# Designing a nanobody against a Thermosporothrix protein

The target is a pyridoxamine 5'-phosphate oxidase N-terminal domain-containing protein from Thermosporothrix, possibly just one domain of it.

Target sequence: MTLAEQFQKLLSQPNNAIVAVNRAEGGPQITPIWYVWDGESFYFSTTKDRAKYRLIQHDPAISLLVEDGPTYIAAYGKAEVLEDNPEAIARKILEKYVPADKVEEYLPMTQAPGRIIVKLHPDKFVTSSQVLMQRA

The binder is a 116-residue nanobody. Both chains are numbered sequentially, without an antibody numbering scheme.

Starting nanobody: EVQLQASGGGLVQAGGSLRLSCAASRSLSSAYYPGWYRQAPGKQRELVASIDSNGDKDYPDSVKGRFAISRDNAENTVYLQMNSLKPEDTAVYYCNTEYGSLFDFWGQGTQVTVSS

The two are predicted to dock like this:
């Protein structure tokens, strides 16, 4: 296990992540998102008609922060766009953030045209303890 | 949990303007990404304006320079100012907000008809 248990626990909780996506000018776009962590990679969603998608296409280097006050973890890496079957990941995200008996009811509301998944396999972590293995 | 009410549609001559309003039942915090979509008969629904938590606005080329999205956080309302309207802008307009960059909430549509 490359992350201390407190950070594994943080990533399993339904806190928002803050994602930073580079812009050519004016500093990064910073937005809150829902996500899942599978032990190796972060997954979140957007649609092709939103700015986040175009910015990632120009510069795939992104950053992601999760915190709950004094405890935080930041992840850095390159975004990979996954277009095949975004429904499977949307379901996993809903399972994390909404009651289990609402997942099937809410799933259709996540299937806007042009929906894609962004995968972040981190190159680097920074944590509140400043102790981090660089392995993913 | 979020209810959206769009209004302001109507009939207008080409070259004219309309302002659409979308009232939200609650404050749209930074996790919400408001936008406006439209759908003409027999066509797919398309995004025509969006605004993120940073205030960055986005438009497709078909409306860029003619449409402007804005919001009033005190009134929980998002606006779409449509100028230089063309017959091809005729559609039902829907306000929307994303939550968590995944989950969509939709308002009822408002008809915009642009006569030549």
């Amino acid at each position: 296990m490359t992350l201390a248990e407190q950070f594994q626990k943080l990533l399993s909780q339904p806190n928002n992540a803050i994602v930073a996506v580079n812009r050519a000018e004016g500093g990064p776009q910073i937005t809150p998102i829902w996500y899942v962590w599978d032990g190796e990679s972060f997954y979140f969603s957007t649609t092709k008609d939103r700015a986040k998608y175009r910015l990632i296409q120009h510069d795939p280097a992104i950053s992601l922060l999760v915190e709950d006050g004094p405890t935080y973890i930041a992840a850095y890496g390159k975004a990979e766009v996954l277009e095949d079957n975004p429904e499977a990941i949307a379901r996993k995200i809903l399972e994390k953030y909404v009651p289990a008996d609402k997942v099937e009811e809410y799933l259709p509301m996540t299937q806007a045209p042009g929906r894609i998944i962004v995968k972040l396999h981190p190159d680097k972590f920074v944590t509140s303890s400043q102790v981090l293995m660089q392995r993913a | 949990e979020v209810q959206l009410q769009a209004s302001g549609g109507g009939l207008v001559q080409a070259g004219g303007s309309l302002r659409l309003s979308c009232a939200a039942s609650r404050s749209l915090s930074s996790a919400y990404y408001p936008g406006w979509y439209r759908q003409a008969p027999g066509k797919q629904r398309e995004l025509v304006a969006s605004i993120d938590s940073n205030g960055d606005k986005d438009y497709p080329d078909s409306v860029k320079g003619r449409f402007a999205i804005s919001r009033d956080n005190a009134e929980n309302t998002v606006y779409l100012q449509m100028n230089s309207l063309k017959p091809e802008d005729t559609a039902v307009y829907y306000c929307n907000t994303e939550y968590g960059s995944l989950f969509d909430f939709w308002g009822q549509g408002t008809q915009v008809t642009v006569s030549s």

The site spans strands, loops and helices. The nanobody's CDR3 loop runs past target I33 and W34 toward a largely hydrophobic helical surface formed by A90, I93, L94, Y106, M109 and T110. Target R23, R50, R54 and R115 supply positive charges.

All structures and binding changes here are a computational model's predictions, not observations. Each variant is built on the current lead, the best design so far, and compared with it. Replacements are always in the nanobody.

## 1. S30->Y + Y33->T + E98->Y

What happens if tyrosines come and go along the interface? S30 grazes target P32. Y33 rests on target T31 and P32, its backbone hydrogen-bonding to R50, and E98 forms a salt bridge with target R115.

Prediction: The combination is expected to hurt, and the starting design remains the lead. The model cannot place this variant reliably, so its contacts are unknown. Losing an aromatic surface and a charge pair could both matter.

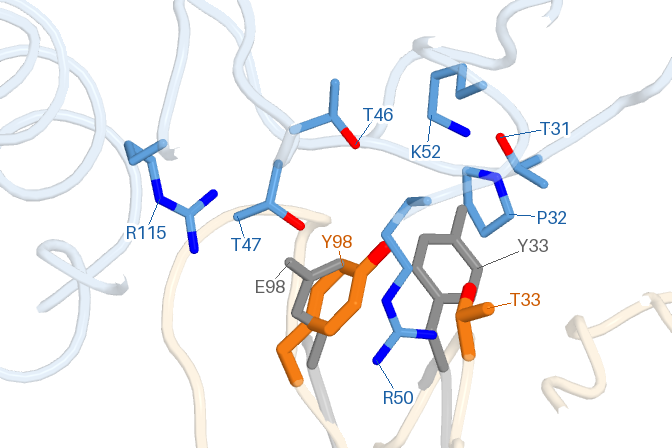
E98->Y and Y33->T near target T31, P32, R50 and R115, with old side chains in gray, new ones in orange and target residues in blue. The close-ups each come from a single predicted structure, whose polar contacts are dashed; some don't hold up in repeat predictions, and the text doesn't count them.

## 2. S50->L + Y99->S

Can bulk be moved from CDR3 to CDR2? S50 only brushes target R50, while Y99 lies against target W34.

Prediction: Predicted binding is weaker, so neither replacement is kept. L50 leans on target R50, but S99 finds no lasting partner. G100 also loses its backbone hydrogen bond to target W34, and L102 its packing against R115. The tyrosine may help hold the neighboring loop in place.

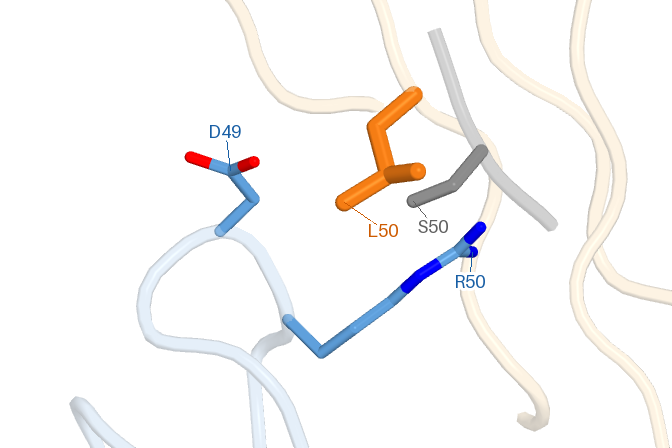
S50->L beside target D49 and R50.

## 3. P34->Q + G100->V + F103->S

What if CDR3 gains a branched side chain and gives up a ring? P34 skims target R50, and G100 bonds backbone to backbone with target W34. F103 sits among target L94, Y106, M109 and T110.

Prediction: This set is predicted to diminish binding and is dropped. The pose shifts: V100 meets target P32, I33 and W34, S103 touches W34, and Q34 has no steady partner. E98 gains a salt bridge to target R50, but the backbone bonds to target W34, R50 and M109 disappear, as does Y99's packing. Those lost bonds plausibly outweigh the gains.

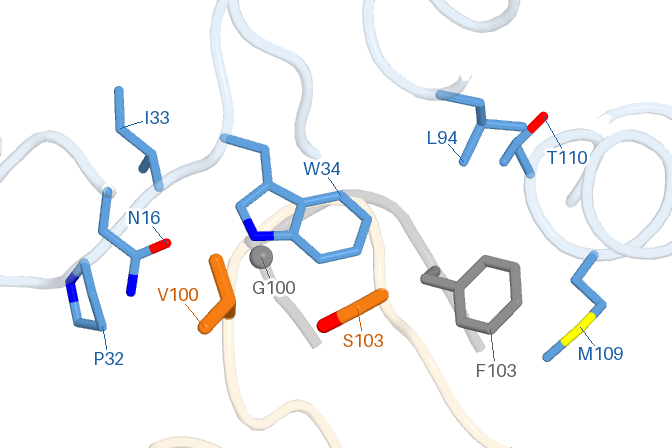
F103->S and G100->V with target P32, I33, W34, L94, M109 and T110.

## 4. S101->G

What does removing one small side chain do? S101 touches target I33 and hydrogen-bonds to the backbone of S45, while its own backbone bonds to target R115.

Prediction: The replacement is expected to help, and this variant becomes the lead. G101 keeps only the bond to target R115, and D58 now contacts target A51. The contacts alone do not explain the gain. Glycine allows backbone angles that other residues resist, so the loop may settle with less strain.

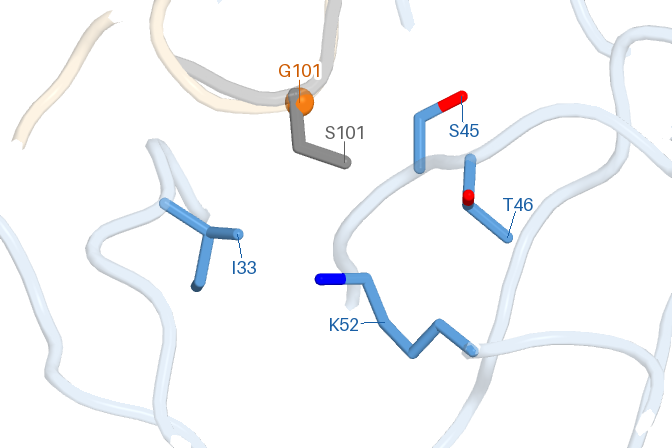
S101->G near target I33, S45 and T46.

## 5. N54->D + G101->P + L102->F

How does the site respond to a stiffer, bulkier CDR3 and an added CDR2 charge? N54 lightly touches target P28 and I30. The backbones of G101 and L102 bond to target R115, and the leucine nestles among target A90, I93, L94, T110 and R115.

Prediction: Predicted binding is far weaker, and the lead stands. No trustworthy pose emerges. Proline restricts the backbone and phenylalanine could overfill the leucine's pocket, but neither is tested alone.

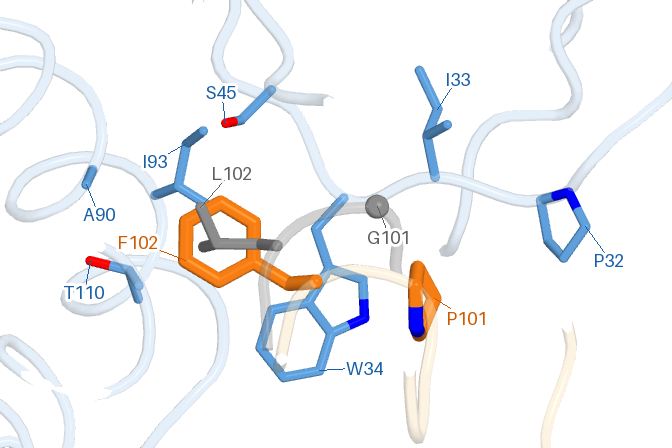
L102->F and G101->P among target I33, W34, A90, I93 and T110.

## 6. G100->M + D104->E

What comes of lengthening two CDR3 residues? G100 offers just its backbone bond to target W34. D104 pairs its backbone with that of target M109 and its charge with R115.

Prediction: The pair is predicted to boost binding, and both are carried forward. The old bonds survive, while M100 spreads across target N16, P32, I33 and W34, and E104 reaches target A112. Covering more surface without disturbing the backbone bonds is a likely explanation, though the credit cannot be divided.

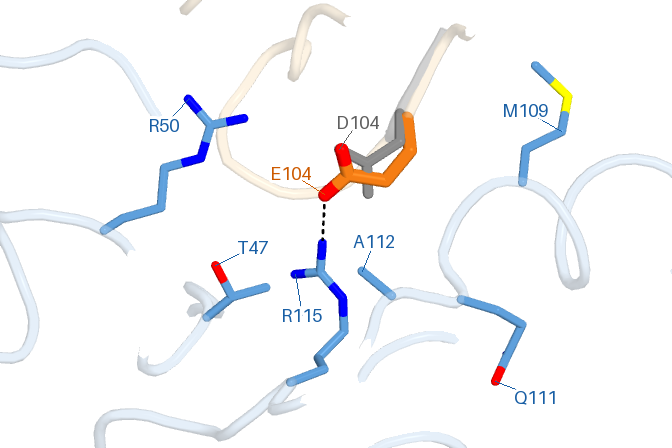
D104->E beside target M109, A112 and R115.

## 7. Y32->F + N54->S + F103->L

What if three side chains are trimmed? Y32 has no steady target partner, and N54 grazes target P28, Q29 and I30. F103 now contacts target W34 as well as L94, Y106, M109 and T110.

Prediction: Predicted binding is stronger, making this the current lead. F32 and S54 make no lasting contact, and L103 retains only target W34. The contacts leave this gain unexplained, and any of the three replacements could contribute.

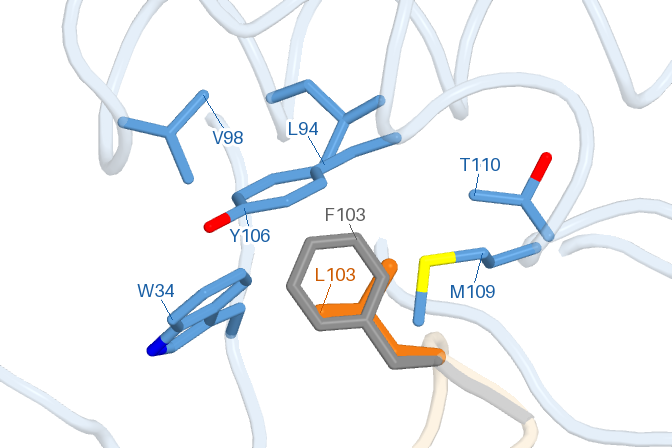
F103->L with target W34, L94, Y106, M109 and T110.

## 8. A31->P + L103->I

Do a rigid CDR1 residue and a different branch point matter? A31 brushes target P32, and L103 rests against target W34.

Prediction: Predicted binding is about the same, so the lead is retained. P31 still only brushes target P32, while I103 adds target L94, Y106 and M109. Y33 meets target T31, S53 hydrogen-bonds to target I30 and T31, and E104 leaves A112. More contacts need not mean a better design.

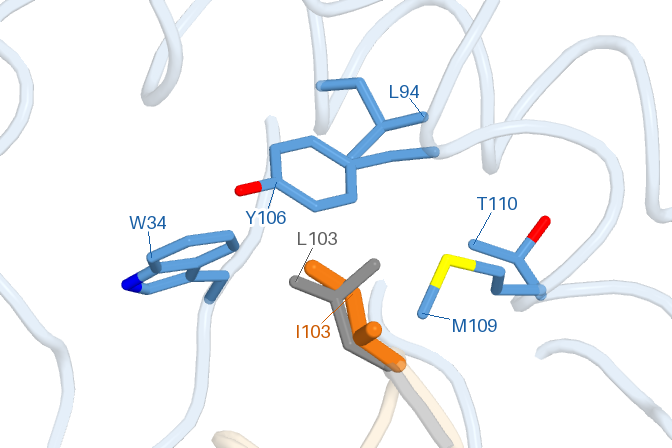
L103->I with target W34, L94, Y106 and M109.

## 9. E98->M + M100->H + E104->V

What follows from trading two CDR3 acids for hydrophobic residues, with histidine between them? E98 now only skims target T46, T47, R50 and R115. M100 covers target N16 and P32 through W34, while E104 engages target M109, A112 and R115.

Prediction: These replacements are expected to hurt and are set aside. M98 meets target T47, and H100 preserves methionine's contacts while adding a hydrogen bond to target N16. V104 keeps only the backbone bond to target M109. Despite small gains in CDR1, removing negative charge beside target R50 and R115 is a plausible cost.

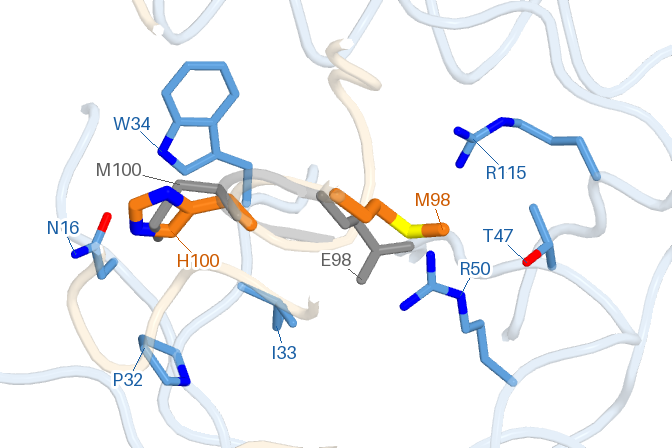
M100->H and E98->M near target N16, W34, T47, R50 and R115.

## 10. P34->F + D52->L

How do larger hydrophobic residues fare in CDR1 and CDR2? P34 has a glancing contact with target R50, and D52 hydrogen-bonds to target Q29.

Prediction: The pair is expected to make little difference, and the lead stays. L52 lies against target Q29, while F34 has no regular partner. F32 gains target T31 and P32, and E98 pairs with target R50, but Y33 and N96 lose their bonds to R50 and Y37 its bond to target D49. These changes may roughly cancel.

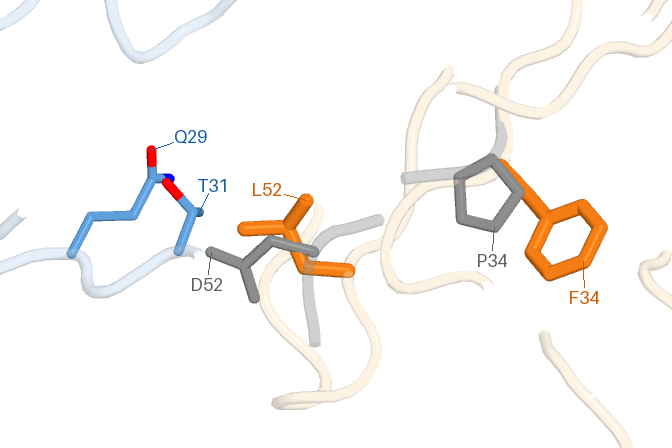
D52->L and P34->F near target Q29 and T31.

## 11. G101->T + L102->Q

What do polar side chains do in the middle of CDR3? Both G101 and L102 bond through their backbones to target R115, and L102 occupies the pocket around target A90, I93 and L94.

Prediction: Predicted binding is essentially unchanged, so neither is adopted. T101 makes the contacts that serine once made. Q102 touches target W34, I93 and T110 but loses the R115 bond. S53 gains bonds to target I30 and T31, while M100 loses its backbone bond and E104 its contact with target A112. Compensation seems likely, and glycine is evidently not the only workable choice at 101.

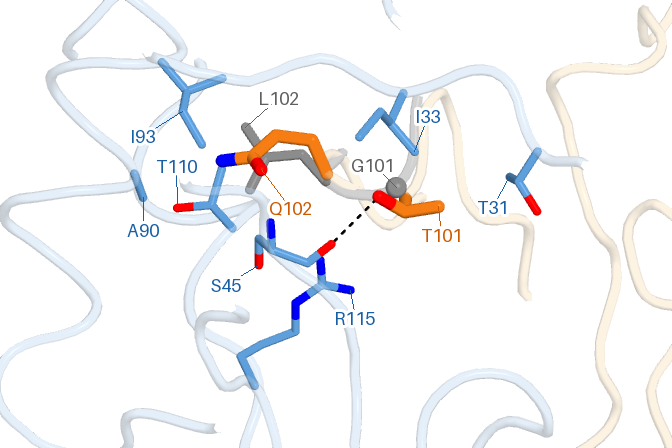
L102->Q and G101->T among target I33, S45, I93, T110 and R115.

## 12. D52->E + M100->G

What if one side chain grows and another vanishes? D52 bonds to target Q29, and M100 lies across target N16, P32, I33 and W34.

Prediction: This variant is predicted to diminish binding and goes no further. E52 merely grazes target Q29, R50 and A51, and G100 keeps only its backbone bond. Contacts shuffle elsewhere, with E98 regaining target R115 and Y37 losing target D49. Both the missing Q29 bond and the uncovered surface could be responsible.

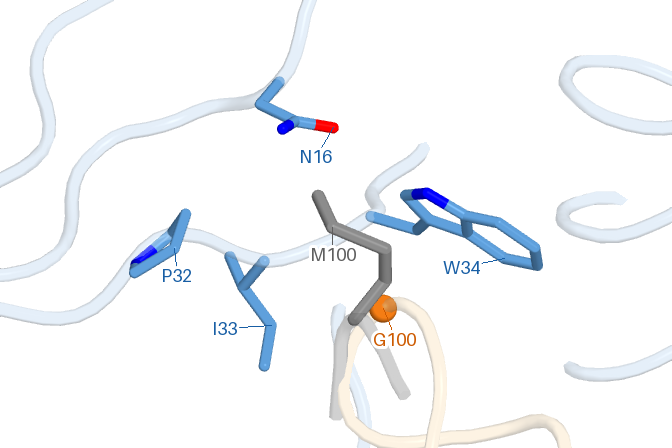
M100->G beside target N16, P32, I33 and W34.

## 13. D52->L

What does this leucine do on its own? It again takes the place of the aspartate that hydrogen-bonds to target Q29.

Prediction: Predicted binding is weaker, and D52 stays. L52 contacts target A51, while Y33 gains target T31 and S53 bonds to the backbone of target I30. Leucine cannot replace the Q29 hydrogen bond, which probably matters. In variant 10, P34->F may have offset that loss.

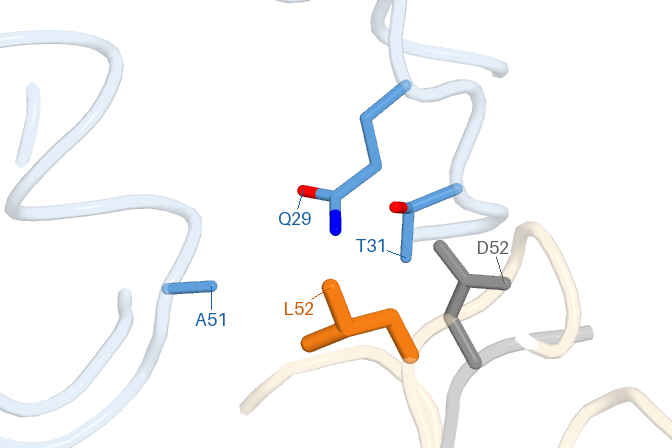
D52->L near target Q29, T31 and A51.

## 14. S50->Q + L102->Q + E104->Q

Can glutamine serve in three different settings? S50 brushes target R50, and L102 fills the hydrophobic pocket beside target I93. E104 contacts target M109 and A112 and forms a salt bridge with R115.

Prediction: The trio is expected to hurt, leaving the lead in place. Q50 bonds to the backbone of target D49 and rests on R50, and S53 and E98 gain polar contacts. Q102 keeps its backbone bond but leaves target A90, L94 and T110, while Q104 loses the salt bridge. Since Q102 is tolerated in variant 11, the lost charge is a reasonable suspect, although it is not isolated.

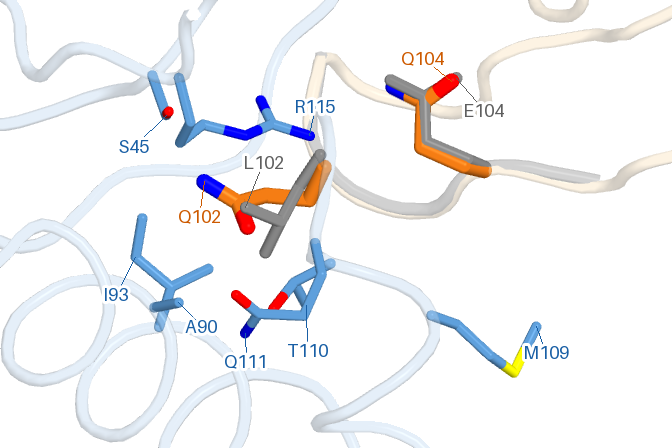
L102->Q and E104->Q with target A90, I93, M109, T110 and R115.

## 15. P34->Y

What does an aromatic ring at position 34 do by itself? The proline makes only slight contact with target R50.

Prediction: The replacement is predicted to diminish binding, so proline remains. Y34 finds no steady partner. E98 and E104 form salt bridges with target R50 and L103 reaches target Y106, but Y33 and N96 lose their R50 bonds and L102 slips from target A90. Proline may support the Y33 backbone bond, which also disappears with glutamine or phenylalanine here.

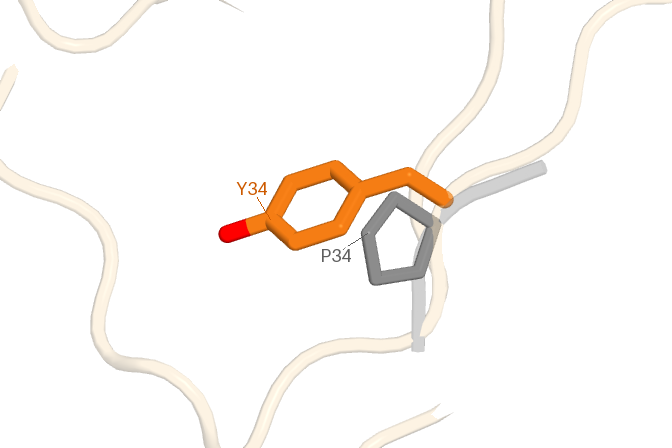
Close-up of P34->Y, with no target residue near enough to be drawn.

## 16. E104->D + F105->V

What happens when the end of CDR3 gets smaller? E104 engages target M109, A112 and R115, and F105 leans on target M109.

Prediction: Predicted binding holds roughly level, and the lead is kept. D104 gives up target A112 but preserves the backbone bond and salt bridge. V105 only skims target M109, while L103 gains target Y106. Charge seems to matter more than length at 104, hinting that methionine contributes much of the gain in variant 6.

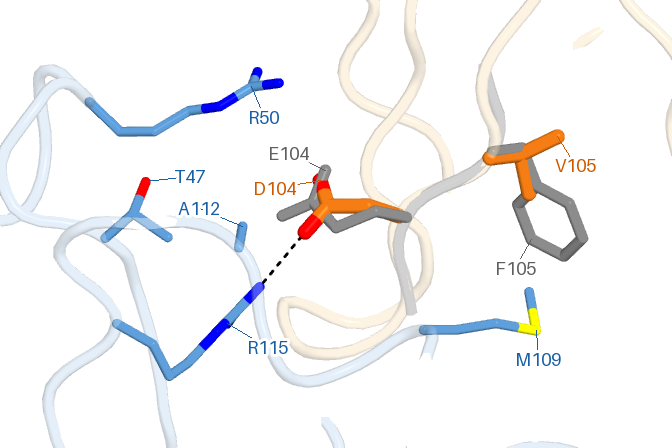
E104->D and F105->V near target M109, A112 and R115.

## What this target wants from a binder

The best design overall is variant 7, which carries Y32->F + N54->S + G100->M + S101->G + F103->L + D104->E. Its predicted binding is far stronger than the starting nanobody's, and its interface is modelled with confidence.

Final nanobody: EVQLQASGGGLVQAGGSLRLSCAASRSLSSAFYPGWYRQAPGKQRELVASIDSSGDKDYPDSVKGRFAISRDNAENTVYLQMNSLKPEDTAVYYCNTEYMGLLEFWGQGTQVTVSS

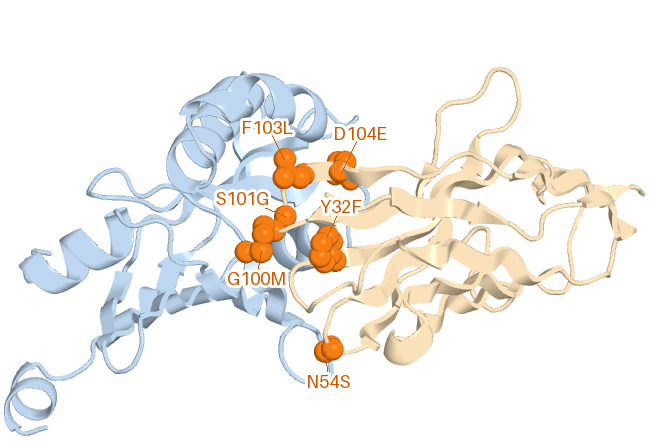
The whole final complex, with the target in pale blue, the binder in pale orange and side chains that differ from the start as orange spheres.

The predictions favor a CDR3 held by backbone hydrogen bonds from 100 to target W34, from 101 and 102 to R115, and from 104 to M109. Around these they favor an aromatic residue at 99, a long hydrophobic side chain at 100, and glycine over serine at 101. Leucine suits the pocket at 102, though glutamine can be tolerated in combination. Leucine or isoleucine serves at 103, and either acid at 104.

Beyond that stretch, the favored interface is largely polar. D52 bonds to target Q29, D56 and D58 pair with target R23 and R54, and Y37 bonds to target D49. N96 and the Y33 backbone hold target R50, probably with support from P34.

The predictions argue against D52->L or P34->Y alone. With less certainty, because the replacements come in groups, they also discourage neutralizing 104, shrinking Y33, Y99 or M100, and combining proline at 101 with a bulky ring at 102.